Student: A phenylalanine sits exposed on a strand of our target, a SET domain-containing protein from Cyanophyceae. How should an antibody Fv fit around it?

The target is: MALHQSSSTMAALPTATTPISSSIAQEPNQDNLQMTCTGSILVNDLDFTVFFTREAGFSRIELRRRSSGQRIAETFLSYDRNNSKGQAIWRGSVNDMADVTLVHLSNRPARVGDQVSVGYDGQWGRGTCR

The starting Fv is: VH: QVQLQESGPGLVKPSETLSLTCTVSGFSLKFSAIHWVRQAPGKGLEWLGVILSDGRTYYNTPFTSRLTISVDTSKNQFSLKLSSVTAADTAVYYCARQLGAVIYHWGQGTLVTVSS VL: EIVLTQSPDFQSVTPKEKVTITCRASQSVNNPLHWYQQKPDQSPKLLIKHTSTLQSGIPSRFSGSGSGTDFTLTINSLEAEDAATYYCQQSKGFRFTFGQGTKLEIK

In silico complex, binder last:
Amino acid sequence: MALHQSSSTMAALPTATTPISSSIAQEPNQDNLQMTCTGSILVNDLDFTVFFTREAGFSRIELRRRSSGQRIAETFLSYDRNNSKGQAIWRGSVNDMADVTLVHLSNRPARVGDQVSVGYDGQWGRGTCR
Amino acid sequence: QVQLQESGPGLVKPSETLSLTCTVSGFSLKFSAIHWVRQAPGKGLEWLGVILSDGRTYYNTPFTSRLTISVDTSKNQFSLKLSSVTAADTAVYYCARQLGAVIYHWGQGTLVTVSS
Amino acid sequence: EIVLTQSPDFQSVTPKEKVTITCRASQSVNNPLHWYQQKPDQSPKLLIKHTSTLQSGIPSRFSGSGSGTDFTLTINSLEAEDAATYYCQQSKGFRFTFGQGTKLEIK
Repeated sequence: MALHQSSSTMAALPTATTPISSSIAQEPNQDNLQMTCTGSILVNDLDFTVFFTREAGFSRIELRRRSSGQRIAETFLSYDRNNSKGQAIWRGSVNDMADVTLVHLSNRPARVGDQVSVGYDGQWGRGTCR
Repeated sequence: QVQLQESGPGLVKPSETLSLTCTVSGFSLKFSAIHWVRQAPGKGLEWLGVILSDGRTYYNTPFTSRLTISVDTSKNQFSLKLSSVTAADTAVYYCARQLGAVIYHWGQGTLVTVSS
Repeated sequence: EIVLTQSPDFQSVTPKEKVTITCRASQSVNNPLHWYQQKPDQSPKLLIKHTSTLQSGIPSRFSGSGSGTDFTLTINSLEAEDAATYYCQQSKGFRFTFGQGTKLEIK
């Protein structure tokens, strides 16, 4: 099924029930946000894709070899804690070989345009959420 | 109003294939994974496998030779097939919606009895 | 492969008392642990996610804690409706693992 996912349900009419207004409520999607965050860990020749929903947060990550496109690892992520800057830290274990860490580089609720930092095998890369 | 509903025959003969369907509504398939979990009478939860939003599957090791999980996204339906069943496969079968590392929503479950 | 071992398997408890259920992982994992409640003839229900975060709608008498290999579910003042079987769960990669369950009954 094609994802009609600017909202919280698959069966509903696709848009918010209210028209765009000149009021402050110009961003209704943030309560139902679904996005992906992509970036690279260049030292390790890796690209990553992180999946986000408002309900579950940064729920899953895939790592792919940049040179070949081959998926080499993937795992679920679970929230761990916020650091001293108020940034959320998420963790997962990949194929019993190494851990993945994601840091949400903001102290506000996640939104499109935010950045994440992803750590794998001692190396880090930055990604952007869309 | 997330909903998952299992359906299928309640009785299956030994050596045949158990076939179940999970019909889902109220959430996006793009970011969800669907798990199958079973529970023999009086026993604990046993994880069978998962299908991801892109169709990839992962199975619990003892079931890799007998289990197939699939999806028809046009119908919002997930299927479980377990071949060569025995009485040990008698259980309540659940489908369940995963987000992140947890299952947020469970179907009602359907009892499958394997008996001659 | 992670094995989760719960303790005790069964406990008969008096209302208003504190109940503690433990879950021990066979190896230390990065992922926090999650708890589910299953009442008789019902589907499981998410109780606590990410080791200590209460799911929406769950009473505050429930709490979770732990790290490494040792995790605990606590019911601070048991109520009759809490008679149920409780399961811990972790994942590694895409593989889920459940504990064997702890059944609570009311005396």

Tutor: That is target F76, initially touched by heavy-chain Q98 and light-chain F94, numbering sequentially along each chain. All structures and binding effects here are computed estimates, untested by experiment. Each variant is compared with the parent, the best design so far.

Student: In which direction does light-chain P32F push binding?

Tutor: Sharply upward in the prediction, so it becomes the parent. Proline touches only target S78, whereas the ring covers F76, L77 and S78, probably burying more surface. The pose also shifts: heavy-chain A101 replaces Q98 against target F76, and light-chain N31 hydrogen-bonds to target S78.

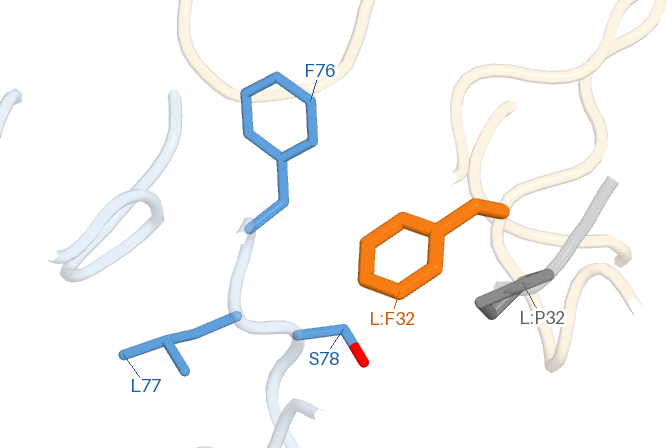
Light-chain P32F, with the old binder laid onto the new pose, shows the old side chain in gray, the new in orange and target F76, L77 and S78 in blue. Each close-up shows one of several predicted models, with close polar atoms joined by dashes; the discussion ignores those that don't recur across predictions.

Student: Does light-chain F32T tighten or loosen the modelled complex?

Tutor: It loosens it greatly. Threonine keeps target S78 but loses F76 and L77, and heavy-chain A101 also leaves F76. It seems too small to span this patch.

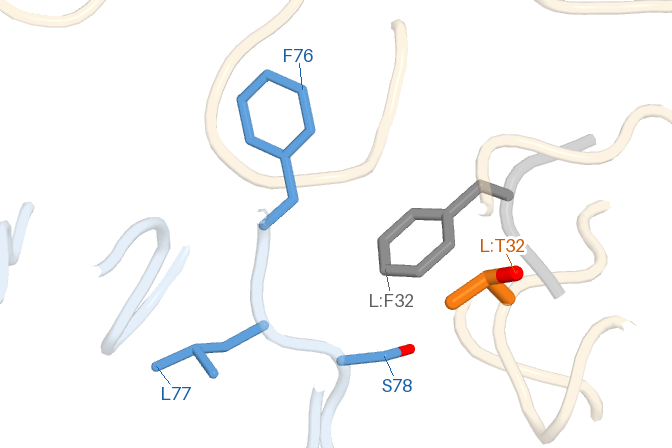
Light-chain F32T is shown beside target F76, L77 and S78.

Student: How does heavy-chain R56D rank against the parent?

Tutor: Far below it in predicted binding. Arginine forms a salt bridge with target E74 and rests against R71, despite the positive charges of R60 and R71. Aspartate pairs with R71 instead, apparently a poor exchange for that reach and packing.

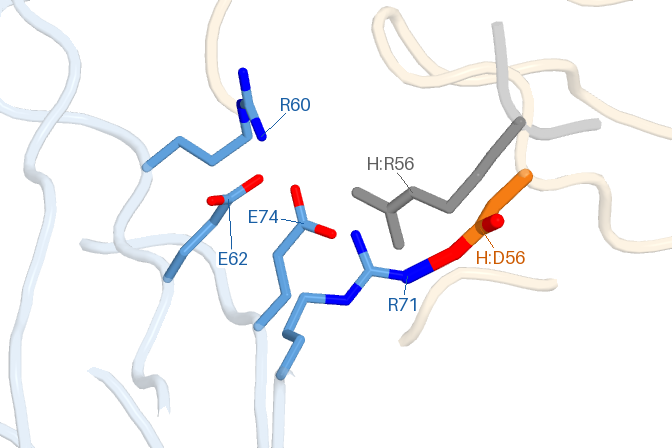
Heavy-chain R56D is shown among target R60, E62, R71 and E74.

Student: Is heavy-chain A33L a stronger binder than the parent, or a weaker one?

Tutor: A stronger one, by prediction, and it is carried forward. Alanine has no steady target contact, while leucine just reaches target R60 and F76, and heavy-chain Q98 regains F76. The extra bulk may fill a gap.

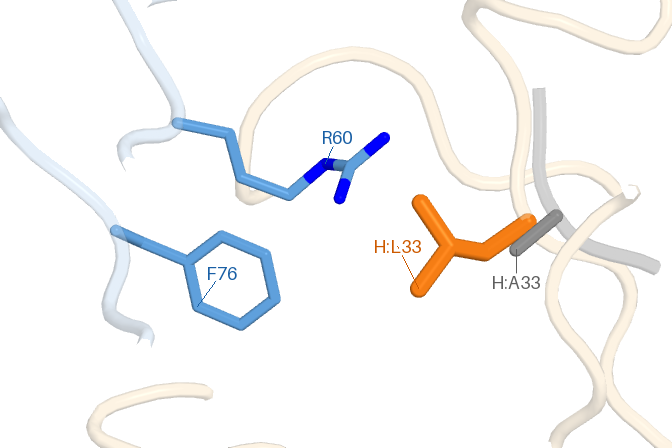
Heavy-chain A33L appears with target R60 and F76.

Student: With light-chain T51I, would you call the result stronger or weaker?

Tutor: Neither; predicted binding is comparable, so the parent stays. Neither side chain makes steady contact with the target from this CDR-L2 position.

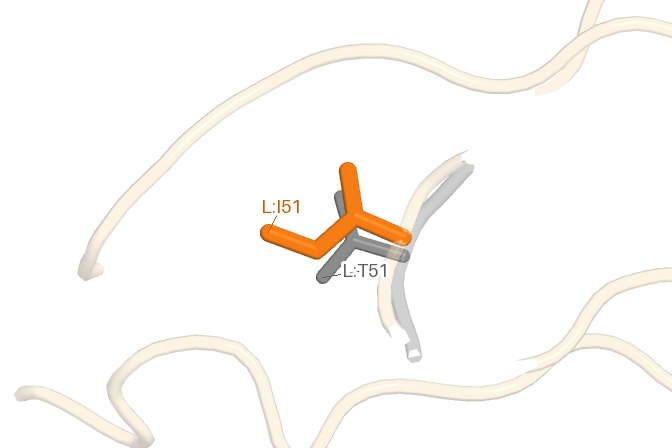
Light-chain T51I has no target residue near enough to draw.

Student: What does heavy-chain A101L do to affinity?

Tutor: Predicted affinity falls steeply. Alanine fits against target F76, and leucine may be too bulky there. The variant has no reliable modelled pose, however, so crowding is only a guess.

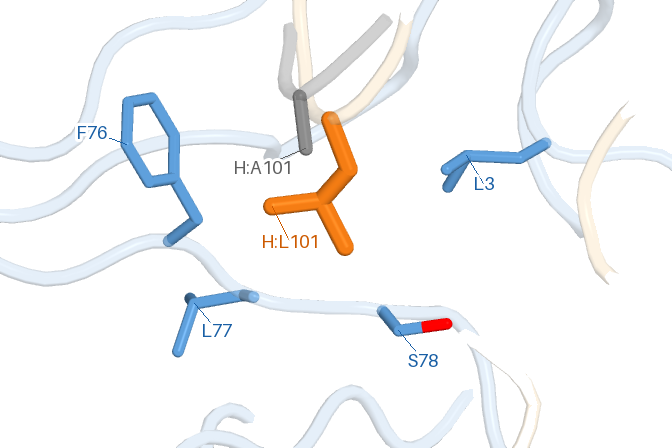
Heavy-chain A101L is drawn with target L3, F76, L77 and S78.

Student: Which way does light-chain F94Y move binding?

Tutor: Downward, in the model. The ring still lies against target E74 and F76, and its hydroxyl adds a hydrogen bond to E74. But heavy-chain R56 loses its salt bridge to target E62, so the hydroxyl may unsettle the neighbouring charged network.

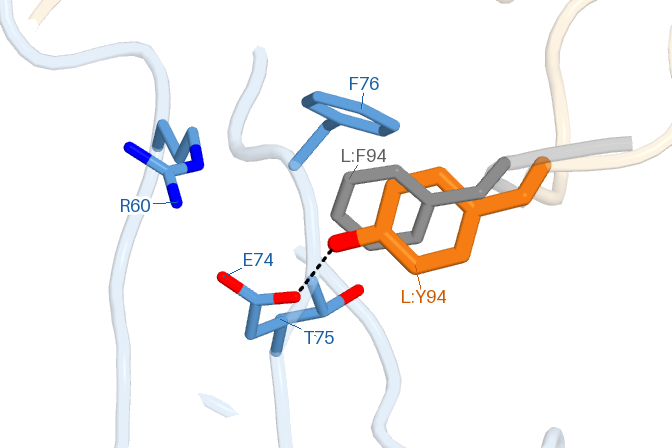
Light-chain F94Y appears beside target R60, E74, T75 and F76.

Student: Is the modelled complex tighter or looser with heavy-chain F31Y?

Tutor: Essentially unchanged, and phenylalanine stays. Tyrosine keeps target Q34, M35, T36, F51 and T53, losing only F52. This broad patch seems to accept either ring.

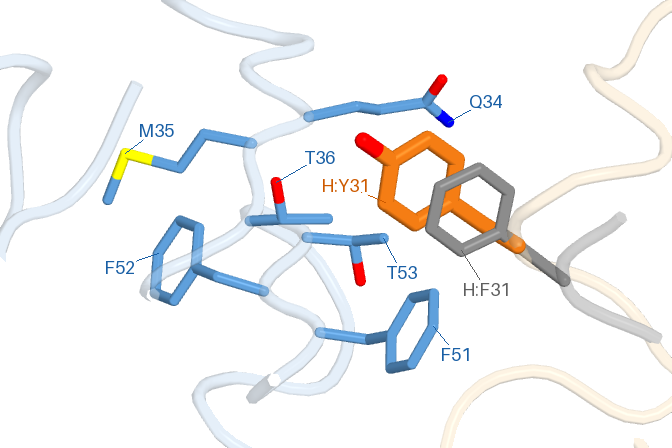
Heavy-chain F31Y is shown with target Q34, M35, T36, F51, F52 and T53.

Student: Where does heavy-chain Q98L rank?

Tutor: Level with the parent in predicted binding, so it is not kept. Both side chains touch target F76. Light-chain F96 gains contact with that ring and the salt bridges of CDR-H2 rearrange, with no evident net benefit.

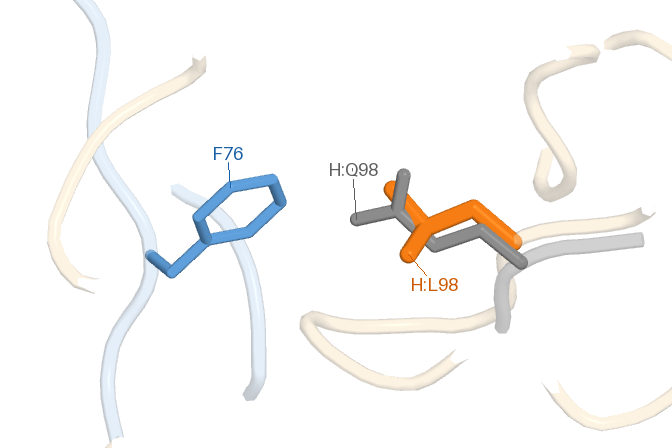
Heavy-chain Q98L is drawn beside target F76.

Student: Which describes light-chain N31L better, stronger or weaker?

Tutor: Weaker, as predicted binding goes. Asparagine's hydrogen bond to target S78 gives way to leucine packing against target L3. The greasy contact apparently cannot replace the polar one.

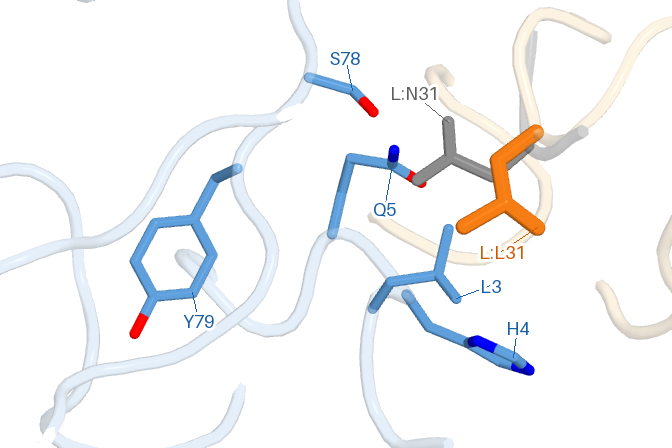
Light-chain N31L appears with target L3, H4, Q5, S78 and Y79.

Student: Would light-chain T53L give a stronger or weaker binder?

Tutor: Neither is expected, and the parent stands. Threonine has no lasting target contact here, and leucine's added length creates none.

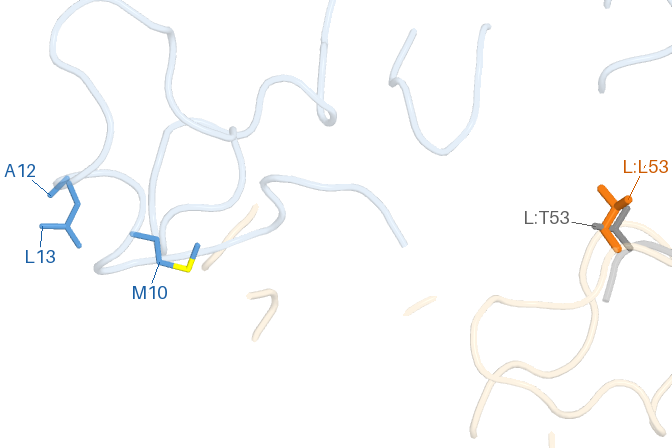
Light-chain T53L is shown with target M10, A12 and L13.

Student: How does light-chain F32I affect affinity?

Tutor: Computed affinity decreases. Where the ring covers target F76, L77 and S78, isoleucine only grazes S78, and light-chain N31 loses its hydrogen bond. Hydrophobicity alone seems insufficient.

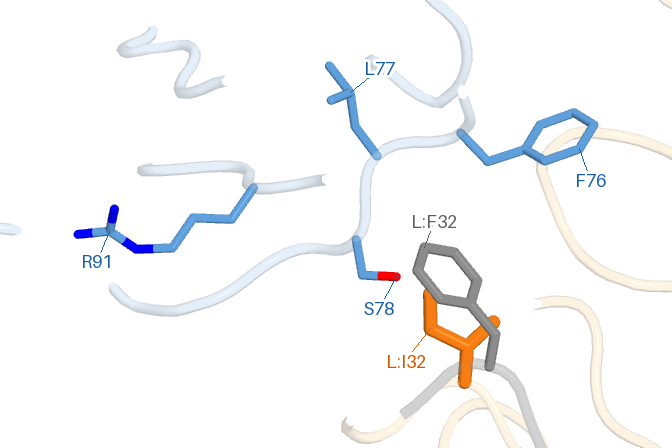
Light-chain F32I is drawn with target F76, L77, S78 and R91.

Student: Does heavy-chain R56L push binding up or down?

Tutor: Down, in the prediction. Leucine removes the like-charge pairing with target R60 and R71, but gives up salt bridges to E62 and E74 and only brushes R71. Together with the aspartate variant, this suggests that reaching the glutamates outweighs the repulsion.

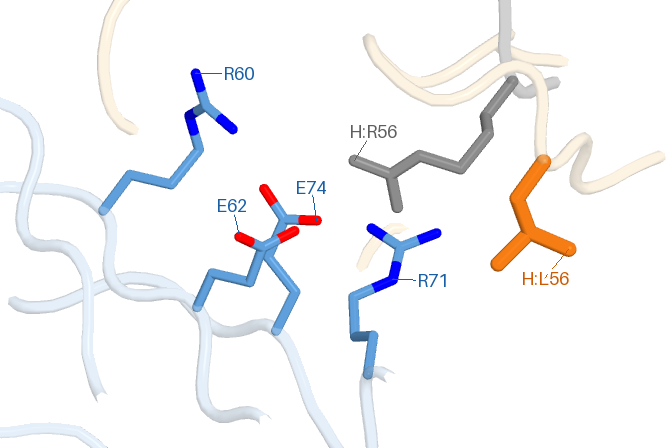
Heavy-chain R56L appears among target R60, E62, R71 and E74.

Student: In the model, does heavy-chain Q98T tighten or loosen the complex?

Tutor: It tightens it, and this variant becomes the parent. Threonine gives up glutamine's contact with target F76 and has no steady one of its own. Yet heavy-chain L33 and light-chain F96 now settle against F76, and heavy-chain Y104 against target A56, although heavy-chain L99 loses target T53. A side chain shorter than glutamine or leucine may leave its neighbours room to fit.

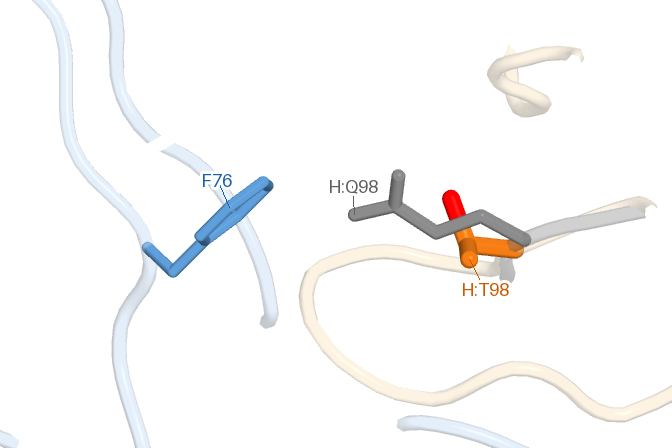
Heavy-chain Q98T is shown with target F76.

Student: How should heavy-chain F31N be ranked against this parent?

Tutor: Below it, by prediction. Asparagine hydrogen-bonds to target Q34 and still touches T53, but abandons M35, T36, F51 and F52. Heavy-chain K30, L99 and Y104 lose contacts too. The new bond probably cannot repay the loss of a ring's broad coverage.

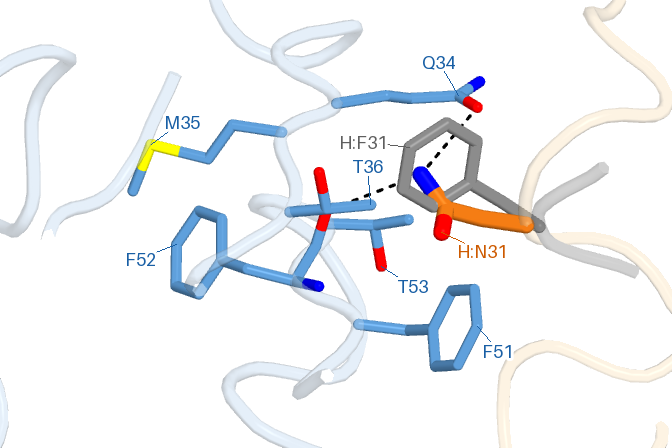
Heavy-chain F31N appears beside target Q34, M35, T36, F51, F52 and T53.

Student: Is light-chain F32L stronger or weaker than the parent?

Tutor: It is predicted to be weaker. Leucine loses target F76 and L77 and merely skims S78. As with proline, threonine and isoleucine, what seems to be missing is the reach of a flat ring.

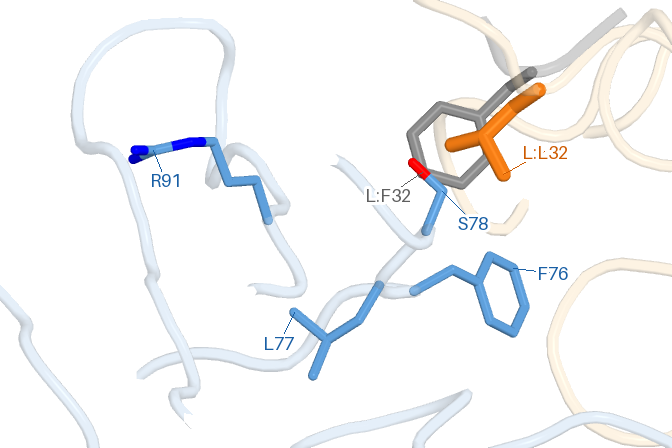
Light-chain F32L is shown near target F76, L77, S78 and R91.

Student: Would you call heavy-chain L99Y stronger or weaker?

Tutor: Weaker, in the model. Leucine lies against target E55 and A56. Tyrosine keeps E55 and adds target T53, a hydrogen bond to Q34 and a backbone hydrogen bond to S59. However, both it and heavy-chain Y104 lose target A56, so the fit against that loop may matter more than the added bonds.

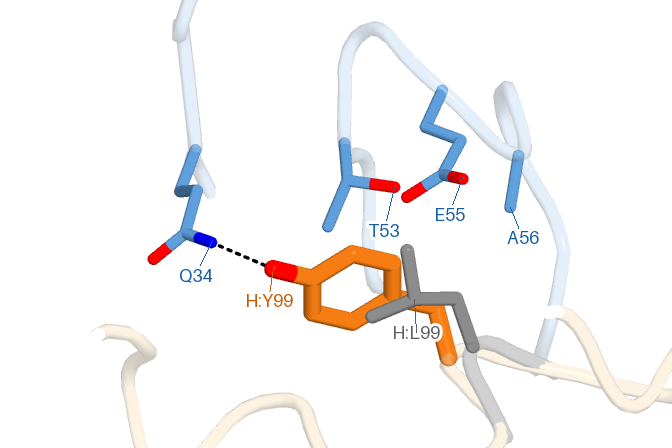
Heavy-chain L99Y is drawn with target Q34, T53, E55 and A56.

Student: Which design comes out best overall?

Tutor: The one combining heavy-chain A33L/Q98T with light-chain P32F. It is predicted to bind far better than the start, and its interface is modelled with confidence.

Its sequence is: VH: QVQLQESGPGLVKPSETLSLTCTVSGFSLKFSLIHWVRQAPGKGLEWLGVILSDGRTYYNTPFTSRLTISVDTSKNQFSLKLSSVTAADTAVYYCARTLGAVIYHWGQGTLVTVSS VL: EIVLTQSPDFQSVTPKEKVTITCRASQSVNNFLHWYQQKPDQSPKLLIKHTSTLQSGIPSRFSGSGSGTDFTLTINSLEAEDAATYYCQQSKGFRFTFGQGTKLEIK

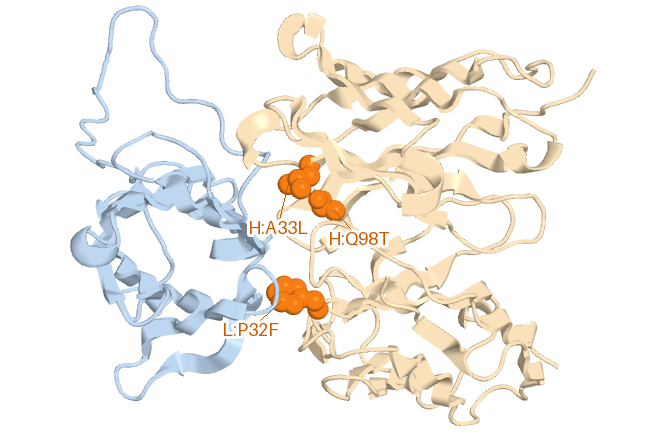
The whole final complex shows the target in pale blue, the binder in pale orange and the side chains that differ from the start as orange spheres.

Student: So what does this target want from a binder?

Tutor: The predictions favor a close hydrophobic enclosure of target F76, built from light-chain F32, F94 and F96 and heavy-chain L33 and A101. Size appears to matter at each position: phenylalanine at light-chain 32, leucine at heavy-chain 33, a small alanine at heavy-chain 101 and a short threonine at heavy-chain 98.

Around that core, they favor an aromatic ring at heavy-chain 31 for the patch around target M35 and F51, and arginine at heavy-chain 56 for target E62 and E74. Leucine at heavy-chain 99 suits target E55 and A56, while asparagine at light-chain 31 supplies the hydrogen bond to target S78.

They argue against replacing the rings at light-chain 32 or heavy-chain 31 with smaller side chains, enlarging heavy-chain 101, or trading the arginine and asparagine contacts for greasy ones. Tyrosine at light-chain 94 or heavy-chain 99 is disfavored despite its extra hydrogen bonding, and hydrophobic swaps at light-chain 51 and 53, which make no steady contact, bring no predicted gain.